Scientist: What surface of the target does this minibinder cover? The target is a NigD-like C-terminal beta sandwich domain-containing protein from Sunxiuqinia.

Target sequence: MNKFSLILLLAFIWACTEKQEVPDLKIKTTGVSDYVDLNFSNADSLMNDPVKINTVKVEGDLLIVNLSYGGGCKVHTIDLARVHPWCGTPPLPPPSFEIRHNANNDFCEAWFTETLQFDISRLRESGESPVTFTFSATGYGDEHFQKELSYEFE

Starting binder, 82 residues: HLSREDLEEMKKEMRELMKEFLEYVRKMGLDAVEEIKEGYVSMVNAMNALIKMMKEEGMEDLKEEMEEMKEAFVEEMQRLMQ

Modelled complex:
């Protein structure tokens, strides 16, 4: 390790003890993801670390989610999960979606805002248009986001 | 103990790192979003640490130059990621 690598390493350590002044960064993605089905056989396959939901809406076949979270030191994954009832008596509840966030134990606190797009067209298989569904996410602290939305096709 | 020459060299190296990172962001864009988030935080933290060192050594001219570099970096990053 040369002198400059050591100096930069020490500067990095110093910066980690003073976690102010990392300005928020807004990121717009162009990708579209499918949602994941969660049932009793795979319920633990997706982590549920906190996110802040800023907006959510349906546009065409897409669920558009703008959300924020803290991080910057590890890779995060964010999935839309459709959570199926494991046990229930008719009438069954409407479809239920959750955001599932894996922060990978990232303790960094830089604040990122992302717009994500999820294809929800598989809801066409569940019946007539429109399809009313619930969208939810685990927030920071004791906060919980929940909103009823409608998917209209044809 | 850090001399003015040491801090000037660190500023020069920071500028080169910033240039290389911005070129990486321009080339990779949304194909490397996770790496870009990590690099962004690392770059800003390193700039903040250098600014603090320059302040503590009483080198206000170097501190102001680094603050301008950080502001320009943050502005360009936001332009590239939106």
């Amino acid at each position: 390790m040369n002198k400059f690598s050591l100096i930069l390493l020490l500067a990095f350590i110093w910066a980690c003890t003073e976690k102010q002044e990392v300005p928020d960064l807004k990121i717009k993605t162009t990708g579209v993801s499918d949602y994941v089905d969660l049932n009793f056989s795979n319920a633990d396959s997706l982590m549920n670390d906190p996110v802040k939901i800023n907006t959510v809406k349906v546009e065409g076949d897409l669920l558009i989610v703008n959300l924020s979270y803290g991080g910057g030191c590890k890779v995060h994954t964010i999935d839309l999960a459709r959570v199926h009832p494991w046990c229930g008596t008719p009438p069954l509840p409407p479809p239920s979606f959750e955001i599932r966030h894996n922060a990978n134990n990232d303790f960094c606190e830089a604040w990122f805002t992302e717009t994500l797009q999820f294809d929800i067209s598989r809801l066409r298989e569940s019946g007539e248009s429109p399809v009313t569904f619930t969208f939810s996410a685990t927030g920071y602290g004791d906060e919980h986001f929940q909103k009823e939305l409608s998917y209209e096709f044809e | 103990h850090l001399s003015r020459e040491d801090l000037e060299e660190m500023k020069k190296e920071m500028r080169e790192l910033m240039k290389e990172f911005l070129e990486y962001v321009r080339k990779m864009g949304l194909d490397a979003v996770e790496e870009i988030k990590e690099g962004y935080v690392s770059m800003v933290n390193a700039m903040n640490a250098l600014i603090k060192m320059m302040k503590e050594e009483g080198m206000e001219d170097l501190k102001e130059e680094m603050e301008e570099m950080k502001e320009a970096f943050v502005e360009e990053m936001q332009r590239l990621m939106q």

Colleague: Its three helices cover the target's N-terminal helix, the loop and strand that follow, and a neighbouring patch of loops and strands. The structures and binding outcomes here are all predictions, with no experimental measurements behind them. Each mutant is built on and compared with the best design so far, which we call the reference.

Scientist: E56A with R79E: good idea or bad idea for binding?

Colleague: Good idea, predicted affinity rises. E56, in the binder's second helix, only grazes target W14, and alanine there makes no lasting contact. Position 79, in the third helix, has none before or after. The contacts don't explain the gain, and neither edit can be credited alone. Both enter the reference.

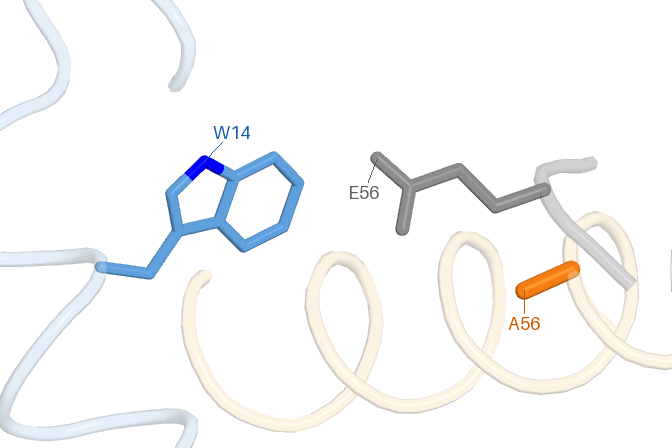
E56A near target W14, with the old side chain gray, the new one orange and target residues blue. Only one of the repeated predictions is pictured each time, with dashes for its possible hydrogen bonds; only those that persist from model to model count as bonds in the text.

Scientist: Does K37I weaken or strengthen the binder's grip?

Colleague: It weakens the predicted grip greatly. From the second helix, K37 lies against target I27 and F112, hydrogen bonds to Y69 and forms a salt bridge with E114. The mutant cannot be placed reliably on the target. Lysine offers a greasy stem and a charged tip, and isoleucine probably substitutes only for the stem.

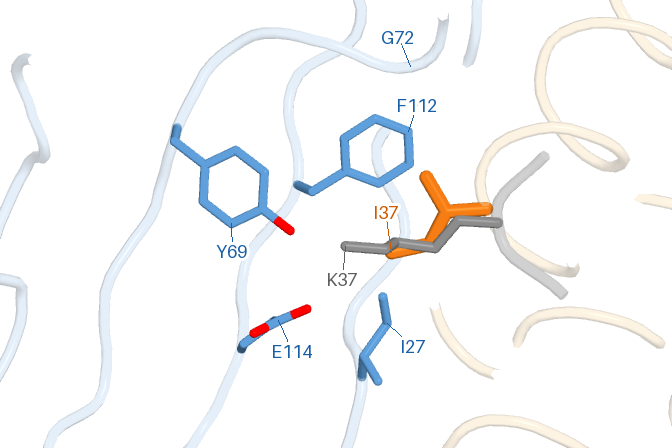
K37I with target I27, Y69, F112 and E114.

Scientist: True or false: with K70W, the binder no longer binds as well as the reference.

Colleague: True, it is predicted to bind far less well. K70, in the third helix, merely brushes target E21, yet the mutant has no dependable docked position. So faint a contact doesn't explain the loss, though the bulky tryptophan may be hard to accommodate.

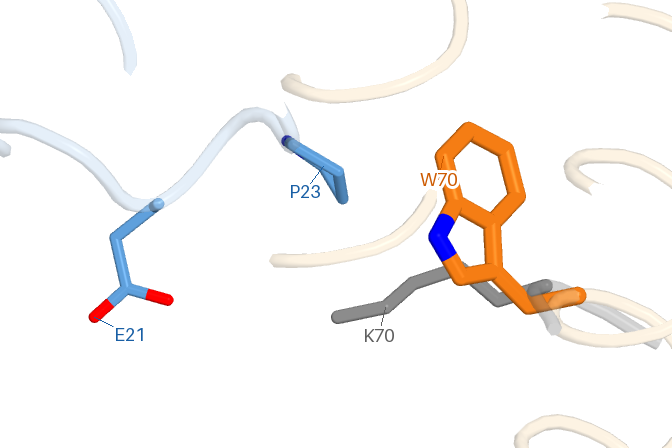
K70W laid onto the earlier design's pose, beside target E21 and P23.

Scientist: Is E38D a good idea or a bad one?

Colleague: A bad one; computed binding drops sharply. E38, in the second helix, rests against C73 in a target loop. Aspartate keeps the charge but is one carbon shorter, and only skims target G72 and C73. That suggests reach matters here.

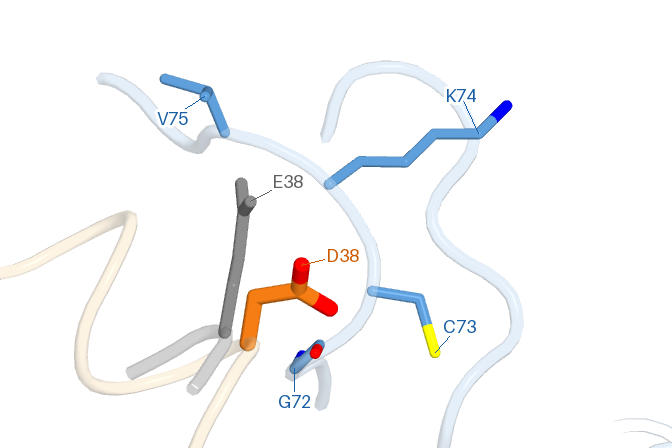
E38D with target G72, C73, K74 and V75.

Scientist: Does M10I loosen or tighten the grip?

Colleague: Neither, the modelled grip is essentially unchanged. M10, in the first helix, meets target I7 in the starting design but has no persistent contact in the reference. Isoleucine has none either, so there seems little at stake. M10 stays.

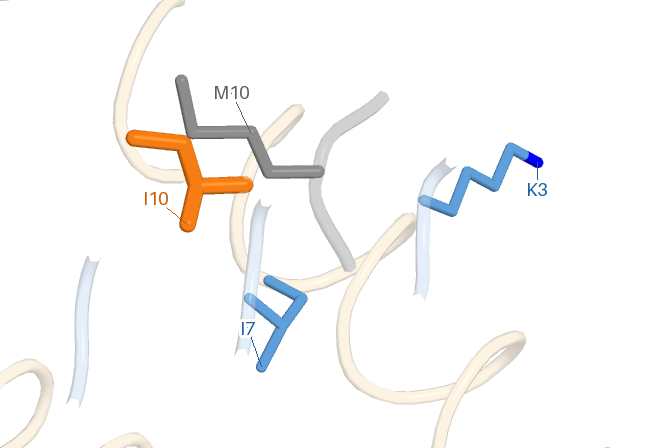
M10I with target K3 and I7.

Scientist: True or false: N45P together with N48F binds less well than the reference.

Colleague: True, and the predicted loss is large, with no trustworthy placement of the binder. Both sit in the second helix. N45 lightly touches target A11, W14 and V22, while N48 leans on target W14 and hydrogen bonds to the backbone of E21. Proline may distort the helix, and phenylalanine's side chain cannot make that bond, but their effects can't be separated.

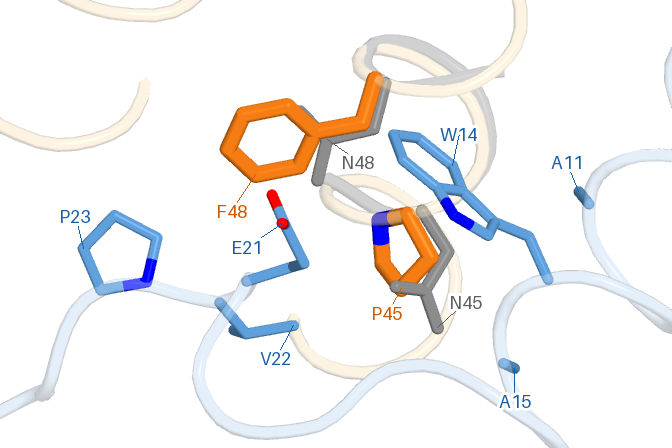
N45P and N48F laid onto the earlier design's pose, with target A11, W14, E21 and V22.

Scientist: L30Q: good or bad for binding?

Colleague: Good, expected affinity rises. L30, in the loop before the binder's second helix, sits against target T29 and T30. Glutamine keeps those contacts and adds hydrogen bonds to the backbone of target K28 and T30. Its amide probably helps by pairing with backbone groups that leucine cannot satisfy. Q30 joins the reference.

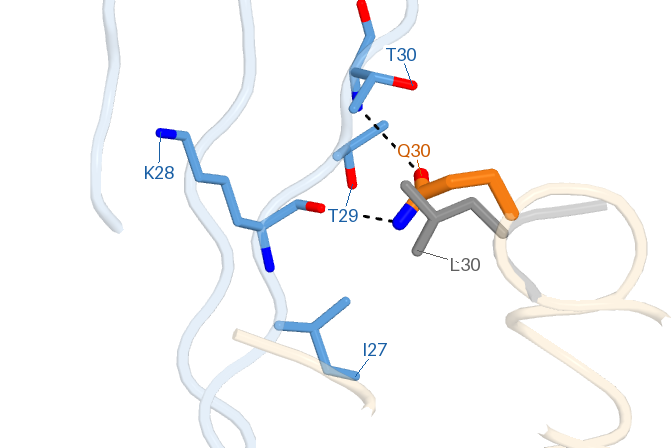
L30Q with target I27, K28, T29 and T30.

Scientist: Can you tell me whether E38I weakens or strengthens the grip?

Colleague: It strengthens it in the predictions, and I38 is carried forward. Both glutamate and isoleucine lie against target C73 and K74, so the partners are unchanged. A branched hydrocarbon plausibly covers this loop without the cost of stripping water from a charge. That also fits aspartate, which is both charged and short.

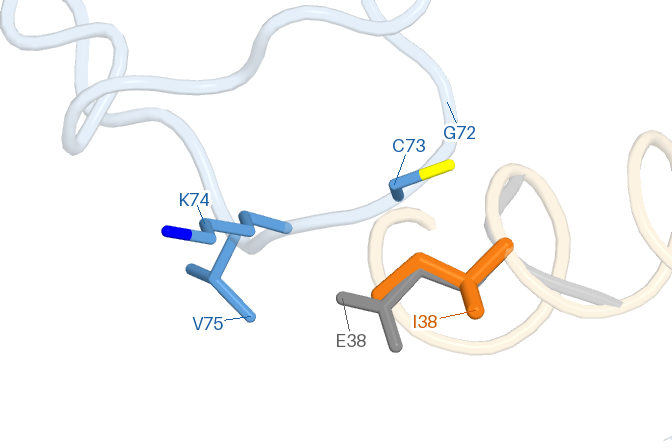
E38I with target G72, C73, K74 and V75, the old binder laid onto the new pose.

Scientist: True or false: N45Q leaves the binder weaker than the reference.

Colleague: False; it is predicted to bind about as well. In the current reference N45 rests on target Q20, whereas the longer glutamine just brushes target V22. The Q20 contact appears dispensable, and the reference keeps N45.

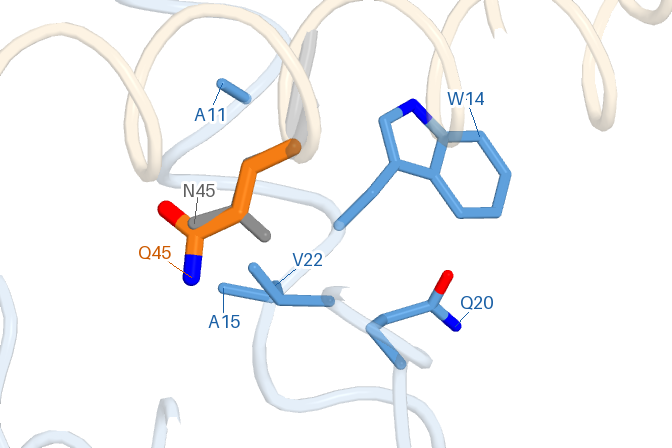
N45Q with target A11, W14, Q20 and V22.

Scientist: And M14V, good idea or bad?

Colleague: Neither, really. Computed binding holds steady. M14, in the first helix, grazes target L10, and valine grazes target I7 instead. Trading one marginal contact for another probably changes little, and the edit is not kept.

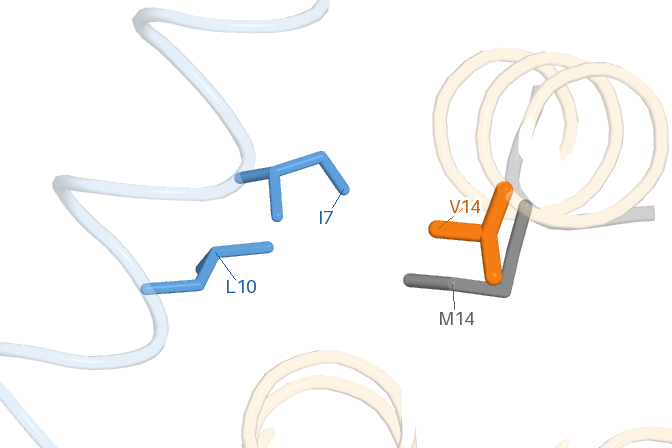
M14V with target I7 and L10.

Scientist: Does Y40V weaken or strengthen the hold on the target?

Colleague: It weakens the modelled hold severely. Y40, in the second helix, spreads across target V22 and L25 and hydrogen bonds to the backbone of P23. With valine, no reliable bound arrangement emerges. Tyrosine likely suits this stretch because it brings a ring for the nonpolar side chains and a hydroxyl for the backbone, and valine has neither.

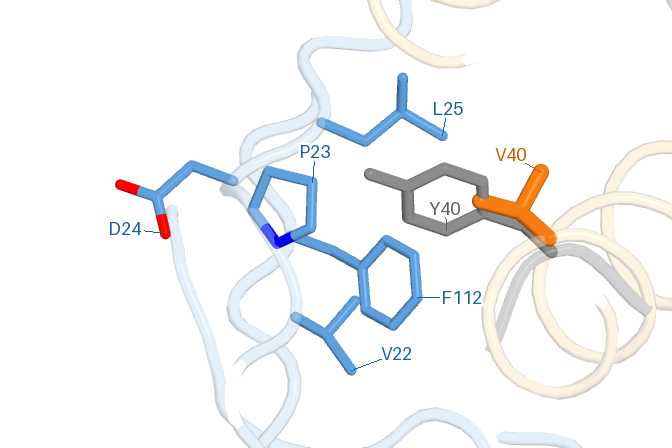
Y40V with target V22, P23 and L25.

Scientist: True or false: with E34L, binding falls short of the reference.

Colleague: True, predicted binding falls far short. E34, in the second helix, contacts target V75 and hydrogen bonds to the backbone of H76, though it sits near the like charge of target E114. Leucine removes that repulsion and still meets V75, but loses the hydrogen bond. The bond seems to be worth more than the repulsion costs.

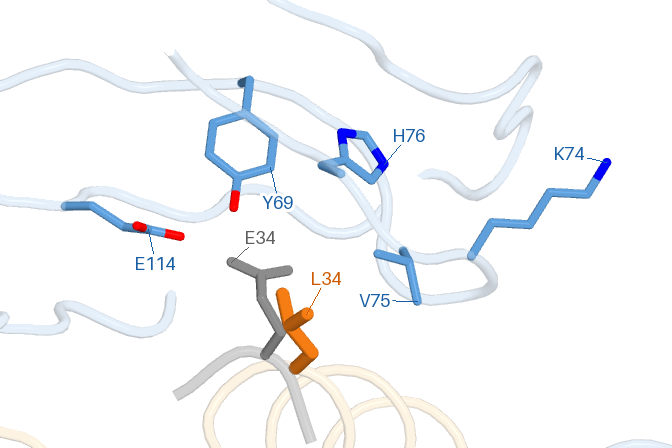
E34L with target V75, H76 and E114.

Scientist: V74P: good idea or bad idea?

Colleague: Bad idea; expected binding drops. V74, in the binder's third helix, sits against target P23, and so does proline, so the contacts don't account for it. Proline lacks the backbone hydrogen that a helix uses for bonding, and may unsettle this one.

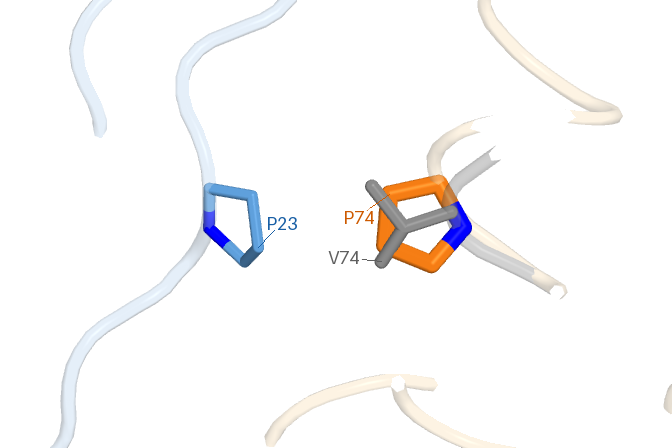
V74P beside target P23.

Scientist: Is the grip weaker or stronger with E34M?

Colleague: Weaker, by prediction. Methionine retains the contact with target V75 but gives up the bond to the H76 backbone, as leucine does. Its flexibility might explain the milder loss. Both replacements point to a need for a hydrogen bond acceptor here.

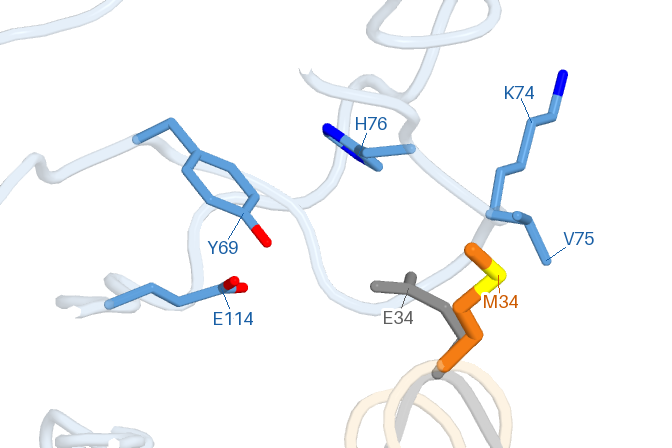
E34M with target V75, H76 and E114.

Scientist: True or false: K37I, now on the reference carrying Q30 and I38, makes binding worse.

Colleague: True, computed binding is again far worse. This time the isoleucine can be placed, and it lies against target I27 and F112 just as lysine does. Missing are the hydrogen bond to target Y69 and the salt bridge with E114, which supports the inference that lysine's charged tip is important.

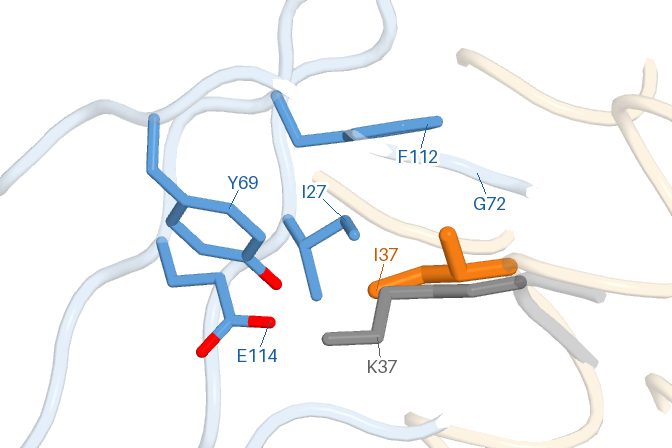
K37I with target I27, Y69, F112 and E114.

Scientist: Is E20K good or bad for binding?

Colleague: Neither, predicted binding stays level. E20, in the binder's first helix, forms a salt bridge with target K3, while lysine finds no stable partner. Salt bridges open to water often contribute little, which may be the case here. The reference retains E20.

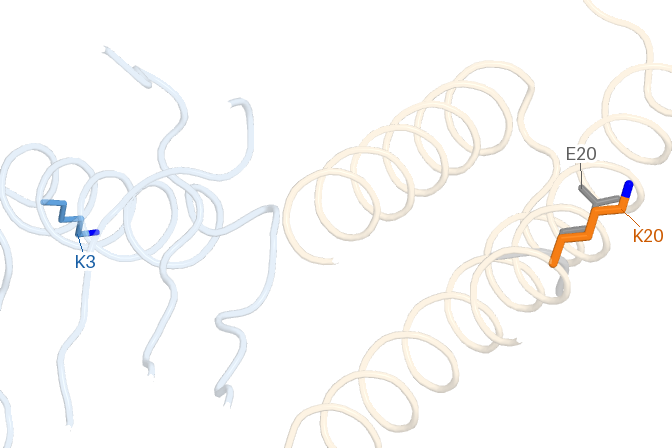
E20K beside target K3.

Scientist: Does V41I weaken or strengthen the grip?

Colleague: It weakens the expected grip a great deal. V41, in the second helix, nestles against target V22 and G72. Isoleucine keeps G72 but meets target A110 and F112 in place of V22. The space may be so snug that one extra carbon shifts how the helix sits.

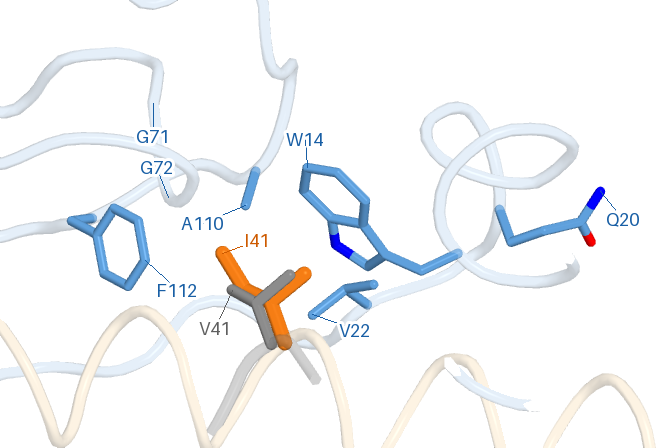
V41I with target V22, G72, A110 and F112.

Scientist: True or false: with N45S, the binder no longer matches the reference.

Colleague: False; modelled binding is about the same. Where asparagine rests against target Q20, serine hydrogen bonds to it and contacts target A11. Elsewhere, binder L17 picks up a contact with target F4. These additions bring no evident gain, so N45 remains.

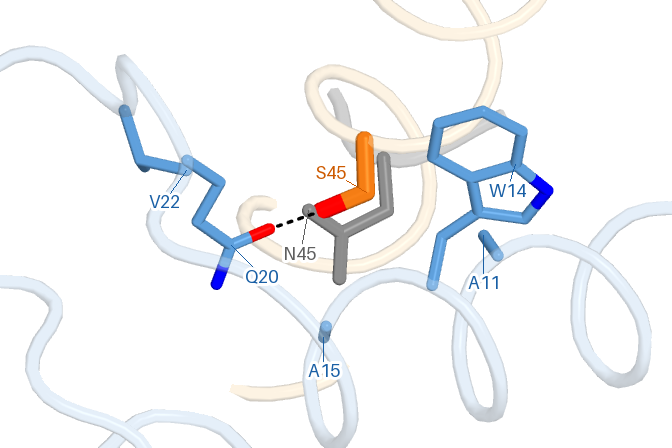
N45S with target A11, W14, Q20 and V22.

Scientist: Q30L with I38S: good idea or bad?

Colleague: Bad; predicted binding drops steeply. Leucine at binder position 30 leans on target K28 instead of T29 and loses the hydrogen bonds to the K28 and T30 backbone. Serine at 38 gives up isoleucine's contact with target C73 and K74 and scarcely reaches G72. Both losses agree with the earlier single edits, but this mutant can't apportion the damage. Neither edit is kept.

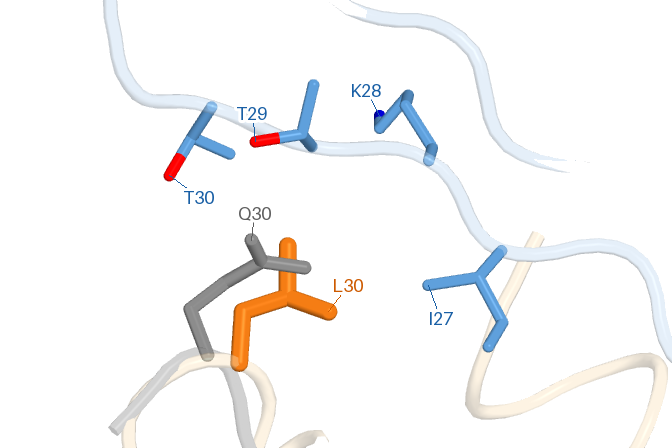
Q30L with target I27, K28, T29 and T30.

Scientist: Which design comes out best overall?

Colleague: The one carrying L30Q, E38I, E56A and R79E. It is predicted to bind far better than the start, and its interface is modelled with confidence.

Final sequence: HLSREDLEEMKKEMRELMKEFLEYVRKMGQDAVEEIKIGYVSMVNAMNALIKMMKAEGMEDLKEEMEEMKEAFVEEMQELMQ

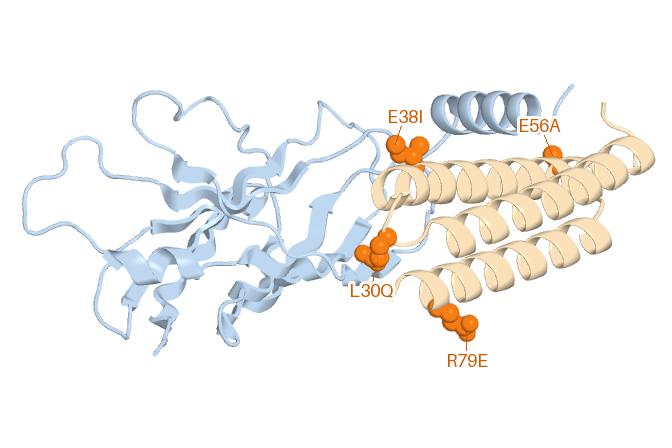
The whole final complex, target pale blue and binder pale orange, with side chains that differ from the start as orange spheres.

Scientist: So what does this target want from a binder?

Colleague: The predictions favor an interface carried by the binder's second helix, combining close nonpolar contact with well-placed polar groups. They favor lysine at 37 to reach target Y69 and E114, and tyrosine at 40 to cover target V22 and L25 while bonding to the P23 backbone. Target backbone is a recurring partner: glutamate at 34 bonds to it at H76, and glutamine at loop position 30 does so at K28 and T30.

Among the nonpolar contacts, fit appears to matter. Binder position 38 does best with isoleucine against target C73 and K74, while 41 prefers the smaller valine. In the third helix, V74 meets target P23, and M77, Q78 and M81 line the target strand from L25 to K28, although no edit tests those last three. Binder positions 10, 14 and 20 tolerate the replacements tried, and 45 accepts glutamine or serine.

The predictions argue against short polar side chains at 38, extra bulk at 41, tryptophan at 70 and, probably, proline within the contacting helices. They also disfavor trading the hydrogen-bonding side chains at 30, 34, 37 and 40 for purely nonpolar ones, even where the replacement still touches the target.